Student: The target is an EVE domain-containing protein from Cyanophyceae: MNYWLFQANPNYYRLLDAIKELQEMPWLVTRYAKEIAVGDGVLVWMSGENAGVYAIAEVIEPPQILKEISDLDYWLDPNKFKKNRLHVKIRFIRKLIGQPLRRFELKYDRTLQNLLVIRAPNSTNFKVTPQEWERVYQLKG

The starting nanobody, numbered sequentially along its chain, is: DVQLQESGGGLVQAGGSLRLSCAASGSISSLKSIGWWRQAPGKEREFVARIRNDGDITLADSVKGRFTISIDSAENTLALQMNRLKPEDTAVYYCFAFRGKNYWGQGTQVTVSS

Predicted starting complex, target first:
Amino acid sequence: MNYWLFQANPNYYRLLDAIKELQEMPWLVTRYAKEIAVGDGVLVWMSGENAGVYAIAEVIEPPQILKEISDLDYWLDPNKFKKNRLHVKIRFIRKLIGQPLRRFELKYDRTLQNLLVIRAPNSTNFKVTPQEWERVYQLKG
Amino acid sequence: DVQLQESGGGLVQAGGSLRLSCAASGSISSLKSIGWWRQAPGKEREFVARIRNDGDITLADSVKGRFTISIDSAENTLALQMNRLKPEDTAVYYCFAFRGKNYWGQGTQVTVSS
């Protein structure tokens, strides 16, 4: 079982609405397509001023090219969506909208301060260590 | 299930105007959003305009200032007023709605001649 972090930018995608309203959603895969598998854990990260972990999810369908994207309505400008790209489907396990793990809290956590999204936030998909995953579960699981 | 039917397409000279309508099978007020996409020959389908149920209106940059989107709640129809039309606006225009799922109309042809 592997653990991942998926990042969305709220200037382009209505992430909090999607987390609130959906049980499952597609997510763009730009890296690790051959490693991401059904049953893998996913931390859902919102970037920007209020950056943090806003949901805990699991992969329920493997990376694939989708003919129709079910969450197009959540894009602020749907013309920014890139067709014919690999997506996974995730299911939310925990919705943390009211009490997210904020970036400023994580910077002081001995385990989570090293999350790749904090150190190098230039990707949509990141690896998460088993220790980092377990720590999030201890705090919010 | 939502069914969408477009009308109002046709041929118009550059600089002219057209008004598209979309009739929905259920109440438009029950939708998360309703709007318009278009597809020009040889191009990918692109977003034109949307109204969300919270009142948020989004227009593509290419149509801002020329197109207006509106809902007639009494008639249960969506409209797209298209002004100062250009040949580049030539496309099939699709009504689009979202309520947990995407719903698409069959499309109506708009042709803008120079």

Nothing here is measured: every structure and every effect on binding is a model's prediction.

The first mutant changes the binder's R to F at position 52, F to N at 98 and N to Y at 102. R52, in CDR2, forms salt bridges with target D17 and D73. In CDR3, F98 rests against target D73 and Y74, and N102 hydrogen-bonds to the target's I69 backbone. Does it gain or lose affinity?

Tutor: It loses predicted affinity. The pose shifts, F52 lies against target R14, and N98 and Y102 hydrogen-bond to target D73. These contacts may not repay the lost salt bridges and Y74 packing, though the mutations cannot be judged separately.

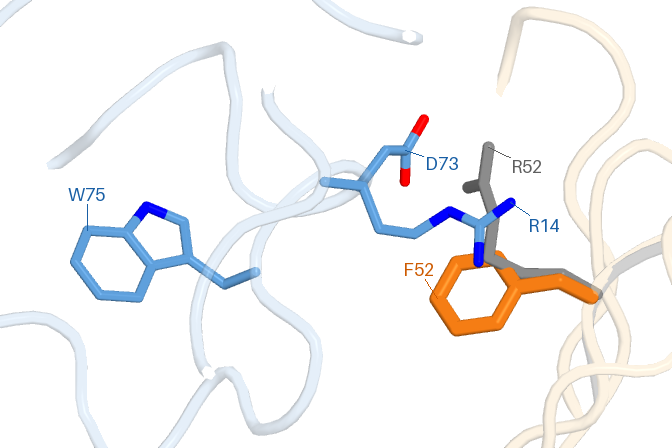
R to F at position 52 near target R14, D73 and W75, with the old binder overlaid on the new pose (old side chain gray, new orange, target blue). Here and below, any dashes link polar atoms that lie close in one sampled model; the description keeps to bonds found in a majority of the models.

Student: Next is R to Y at position 50 in CDR2, where the arginine hydrogen-bonds to the target backbone at D73, W75 and L76. Does affinity improve?

Tutor: No, predicted affinity drops sharply, and the binder cannot be placed reliably. A rigid, neutral ring probably cannot replace a flexible, positive donor among those backbone carbonyls.

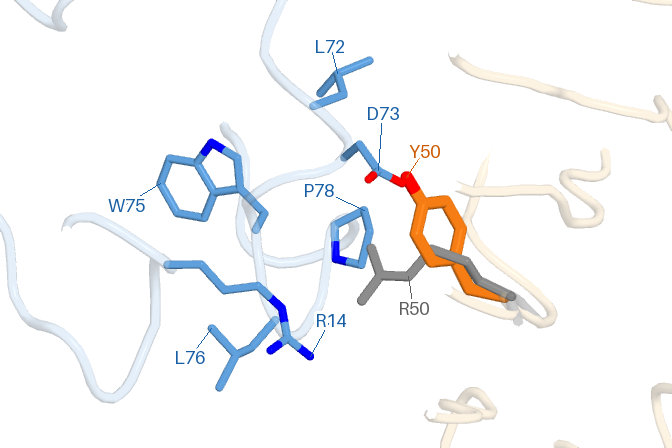
R to Y at position 50, overlaid on the earlier pose, with target R14, D73, W75, L76 and P78.

Student: Consider K to S at position 32, T to V at 58 and N to R at 102. K32, in CDR1, pairs with target E21, T58 grazes target L76, and N102 bonds to the target's I69 backbone. Is affinity better than the parent sequence's?

Tutor: No, it is predicted to be far poorer. No dependable pose emerges, so contacts cannot identify the cause, although S32 cannot keep the salt bridge.

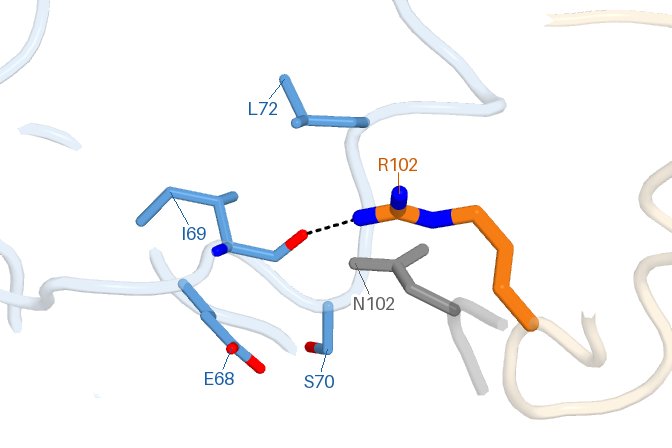
N to R at position 102, with target E68, I69, S70 and L72.

Student: What is the verdict on F to R at position 98, replacing the ring against target D73 and Y74?

Tutor: Beneficial, by prediction, and this becomes the parent sequence. R98 keeps that packing and adds a hydrogen bond to Y74, so a long side chain with a polar tip seems to suit this spot. Elsewhere, binder F96 meets target D73, N102 moves its backbone bond to target S70, and K32 touches target E21 without the salt bridge.

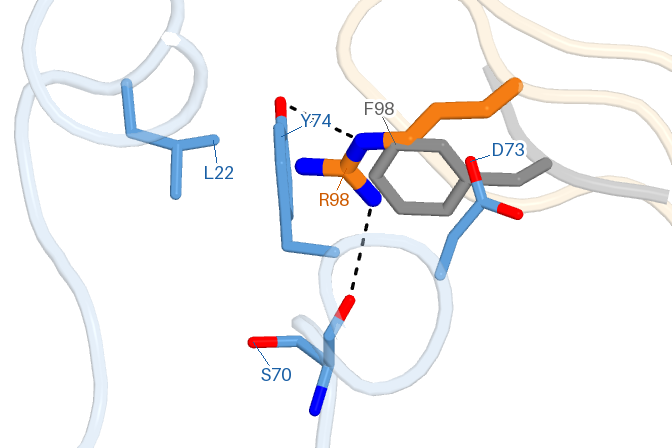
F to R at position 98, with target L22, S70, D73 and Y74.

Student: Now take D to S at position 56, R to F at 98 and K to R at 101. D56 forms a salt bridge with target R14, R98 bonds to target Y74, and K101 has no stable partner. Does this sacrifice binding strength?

Tutor: Yes, a great deal of predicted strength. S56 hardly reaches R14, F98 packs without the hydrogen bond, and R101 remains unengaged. Undoing the previous gain while removing a salt bridge probably explains it.

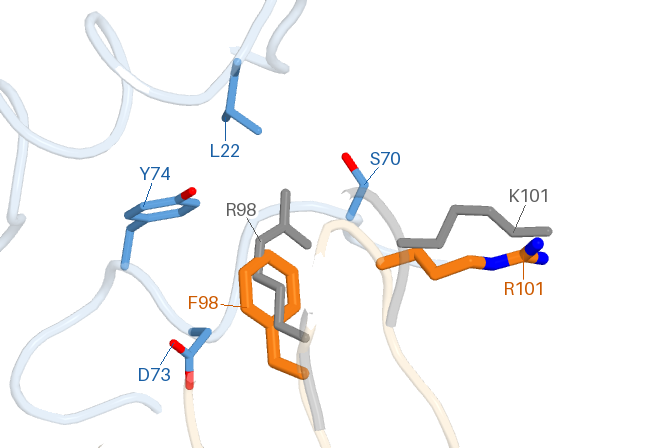
R to F at position 98 and K to R at 101, with target L22, S70, D73 and Y74.

Student: Does N to T at position 102, replacing the residue bonded to the target's S70 backbone, gain or lose affinity?

Tutor: It loses heavily in the prediction. T102 finds no lasting contact, and binder F96 leaves target D73, although K32 regains its salt bridge. The shorter, branched threonine probably cannot reach the target from here.

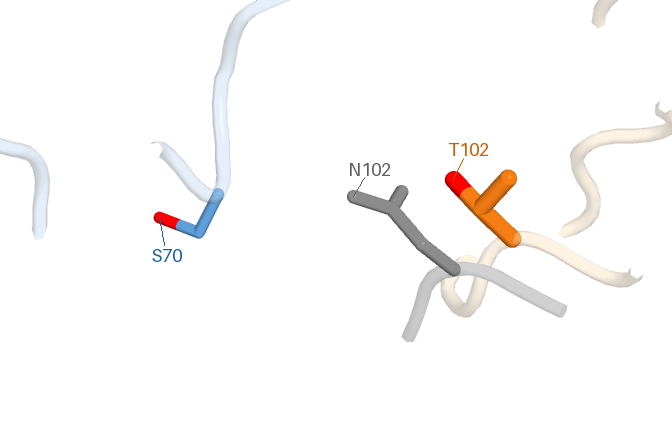
N to T at position 102, with target S70.

Student: What about R to K at position 50 with R to Y at 98? R50 holds the target's D73, W75 and L76 backbone and now pairs with D73's side chain, while R98 contacts target D73 and Y74. Does affinity improve?

Tutor: No, computed affinity falls steeply. Y98 preserves the packing and hydrogen bond, but K50 keeps only the D73 interactions, and binder F96 loses its packing. The reduced hold on the backbone may be costly in this setting, but neither mutation is isolated.

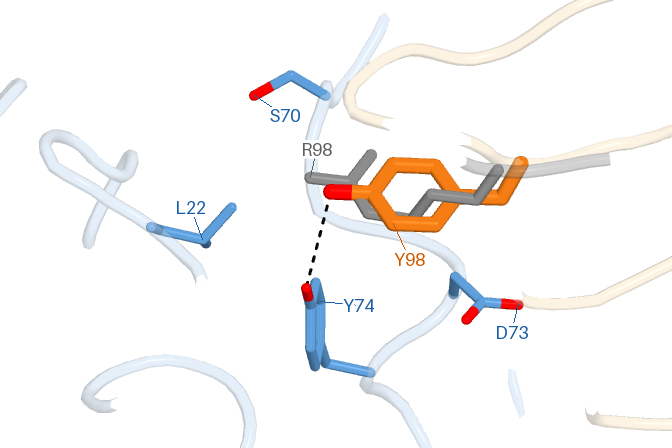
R to Y at position 98, with target L22, S70, D73 and Y74.

Student: Another mutant has D to E at position 56, R to F at 98 and N to D at 102. The old residues bond to target R14, Y74 and S70, respectively. Does it have better affinity?

Tutor: No, much poorer predicted affinity. E56 keeps the salt bridge, but F98 lacks the hydrogen bond and D102 only brushes the target. Binder E44 and R50 also lose salt bridges. A negative charge at 102 may be unwelcome near target D73.

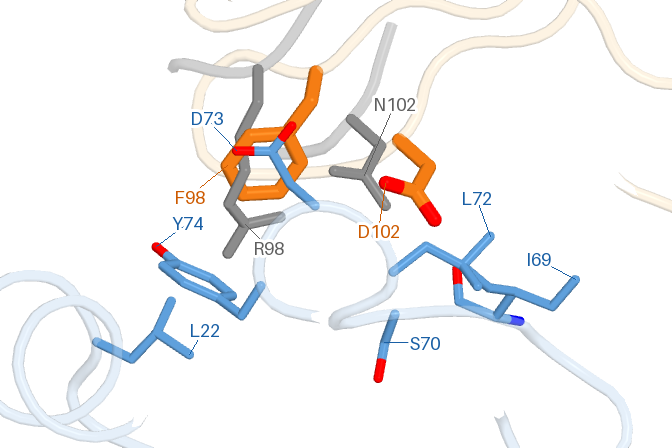
R to F at position 98 and N to D at 102, with target I69, S70, L72, D73 and Y74.

Student: What is the verdict on K to R at position 32 with R to E at 50? K32 leans on target E21, and R50 binds the target backbone at D73, W75 and L76.

Tutor: Strongly detrimental in the model, with no trustworthy pose. E50 is the likelier culprit, since glutamate cannot donate hydrogen bonds to carbonyls and would repel D73.

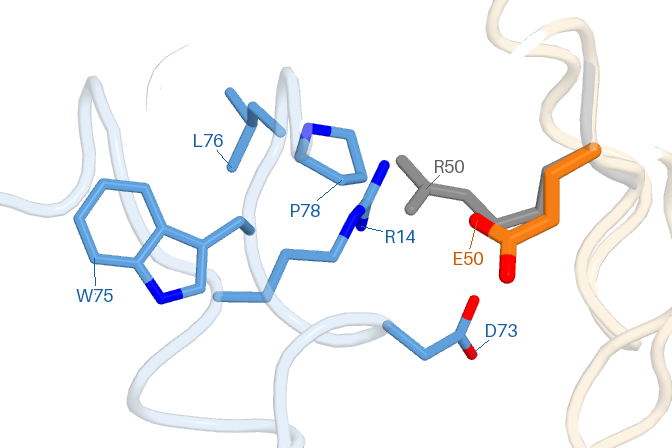
R to E at position 50, overlaid on the earlier pose, with target R14, D73, W75, L76 and P78.

Student: Next come R to W at position 52, T to N at 58 and R to Y at 98. R52 pairs with target D17 but lies against the similarly charged R14. T58 skims target L76, and R98 contacts target D73 and Y74. Is strength sacrificed?

Tutor: No, predicted strength improves, making this the parent sequence. W52 lies against target R14 and Y74, N58 settles against L76, and Y98 keeps the packing and hydrogen bond. Binder K32 now pairs with D17. Plausibly, tryptophan relieves repulsion and offers a broad surface while lysine takes over the salt bridge, but the credit belongs to the combination.

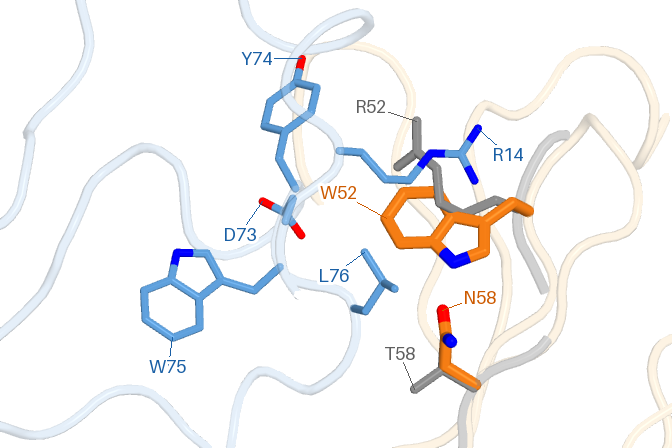
R to W at position 52 and T to N at 58, with the old binder overlaid on the new pose, near target R14, Y74 and L76.

Student: Take K to F at position 32, W to R at 52 and Y to F at 98. K32 pairs with target D17 and E21, W52 touches target R14 and Y74, and Y98 bonds to Y74. Is affinity gained or lost?

Tutor: Lost, according to the prediction. F32 merely touches E21, F98 lacks the hydrogen bond, and binder N58 leaves target L76. R52 forms salt bridges with target E21 and D73, but these apparently do not offset the losses and the renewed positive charge beside R14.

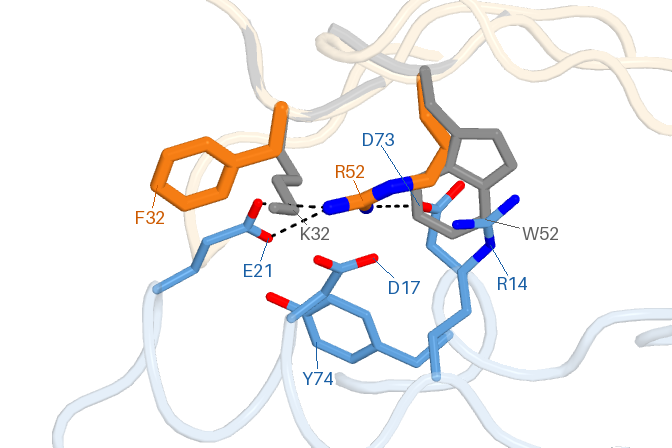
W to R at position 52 and K to F at 32, with the old binder overlaid on the new pose, near target R14, D17, E21, D73 and Y74.

Student: How about W to G at position 52, F to I at 96 and N to D at 102? W52 rests on target R14 and Y74, while F96 and N102 now only graze target D73. Does affinity improve?

Tutor: No, expected affinity drops greatly, leaving no reliable pose to interpret. Removing the large ring and placing an acid near D73 could both contribute.

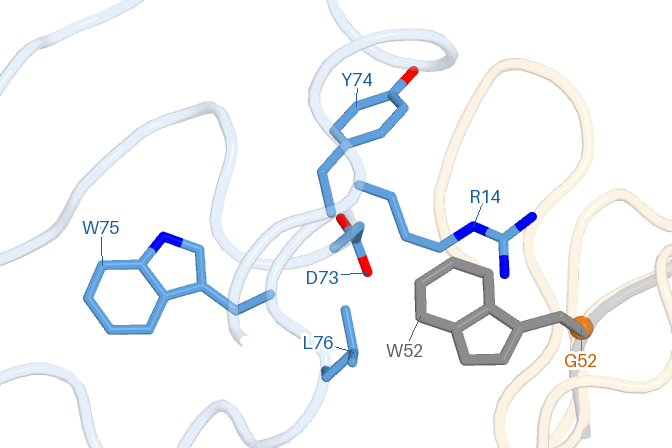
W to G at position 52, overlaid on the earlier pose, with target R14, D73, Y74, W75 and L76.

Student: Now consider R to K at position 50 with N to R at 102. R50 bonds to the target's D73 and W75 backbone and touches P78, while N102 scarcely reaches D73. Is affinity better?

Tutor: Yes, predicted affinity is better, and this becomes the parent sequence. K50 keeps the W75 bond and lies against target L76. R102 packs against D73 and forms a salt bridge with it, which may outweigh lost hydrogen bonds, including Y98's to target Y74. Both mutations appear in earlier losing mutants, so their value probably depends on their neighbours.

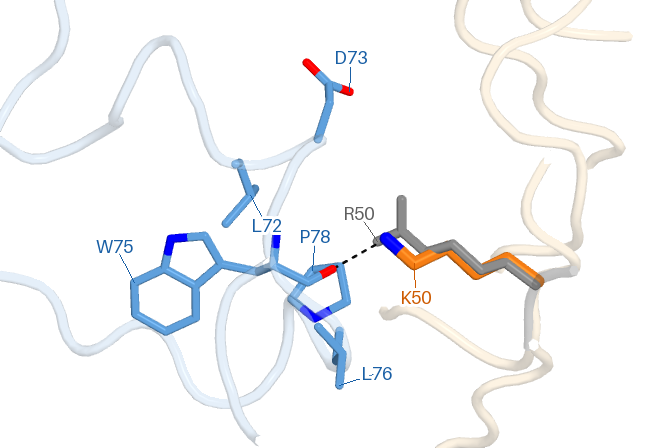
R to K at position 50, with target L72, D73, W75, L76 and P78.

Student: What is the verdict on K to H at position 32 with Y to N at 98? K32 bridges target D17 and E21, and Y98 lies against target D73 and Y74.

Tutor: Detrimental, as modelled. H32 touches D17, E21 and Y74 and hydrogen-bonds to E21, but forms no salt bridges. N98 reaches only D73. Lost charge pairing and the smaller surface at 98 are both plausible causes.

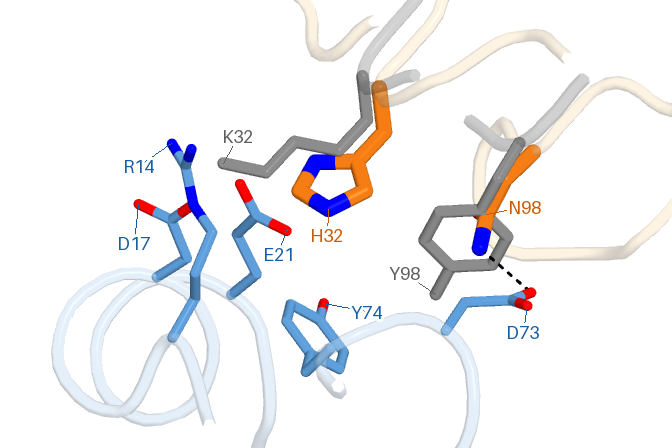
K to H at position 32 and Y to N at 98, with target R14, D17, E21, D73 and Y74.

Student: And K to R at position 32 with W to E at 52? K32 pairs with target D17 and E21, and W52 covers target R14, Y74 and W75. Does this sacrifice strength?

Tutor: Yes, predicted strength is sacrificed. R32 retains both salt bridges, whereas E52 touches only R14, without forming one. That suggests the lost aromatic packing matters, though R32 may also contribute.

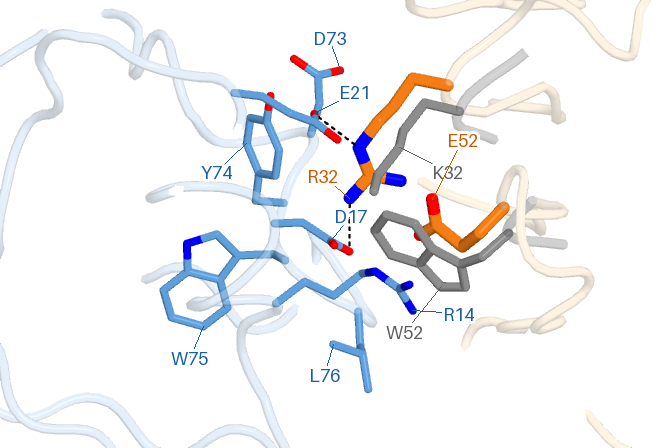
K to R at position 32 and W to E at 52, with target R14, D17, E21, Y74 and W75.

Student: Which design is best overall?

Tutor: The one carrying K50, W52, N58, Y98 and R102, predicted to bind far better than the start: DVQLQESGGGLVQAGGSLRLSCAASGSISSLKSIGWWRQAPGKEREFVAKIWNDGDINLADSVKGRFTISIDSAENTLALQMNRLKPEDTAVYYCFAYRGKRYWGQGTQVTVSS

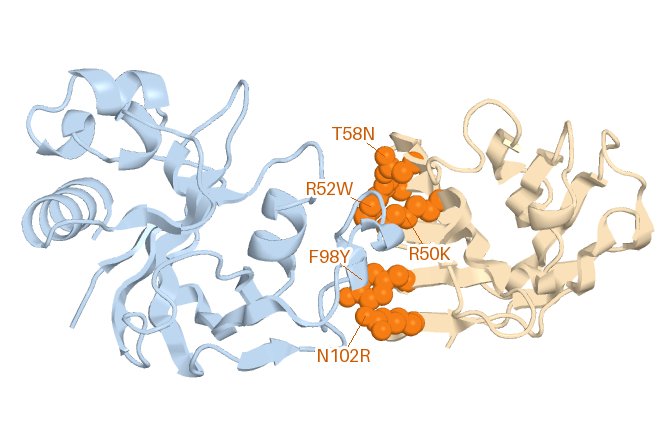
The whole final complex, with the target pale blue, the binder pale orange and side chains differing from the start as orange spheres.

Student: What does this target want from a binder?

Tutor: The predictions favor positive side chains at binder position 32, facing target D17 and E21, and at 102, facing D73. Position 50 suits a flexible, positive donor for the target backbone around W75: arginine or, in the final setting, lysine. They also favor tryptophan at 52 against target R14, Y74 and W75, an acid at 56 for R14, and tyrosine or arginine at 98 over D73 and Y74. N58 adds contact with target L76, while framework W37, F47 and E44, never varied, meet the target between D77 and K83.

They disfavor tyrosine at 50 and threonine at 102. Less certainly, because the evidence comes from combined mutations, they argue against acids at 50, 52 or 102, glycine at 52, asparagine at 98, and removing the charge at 32 or 56.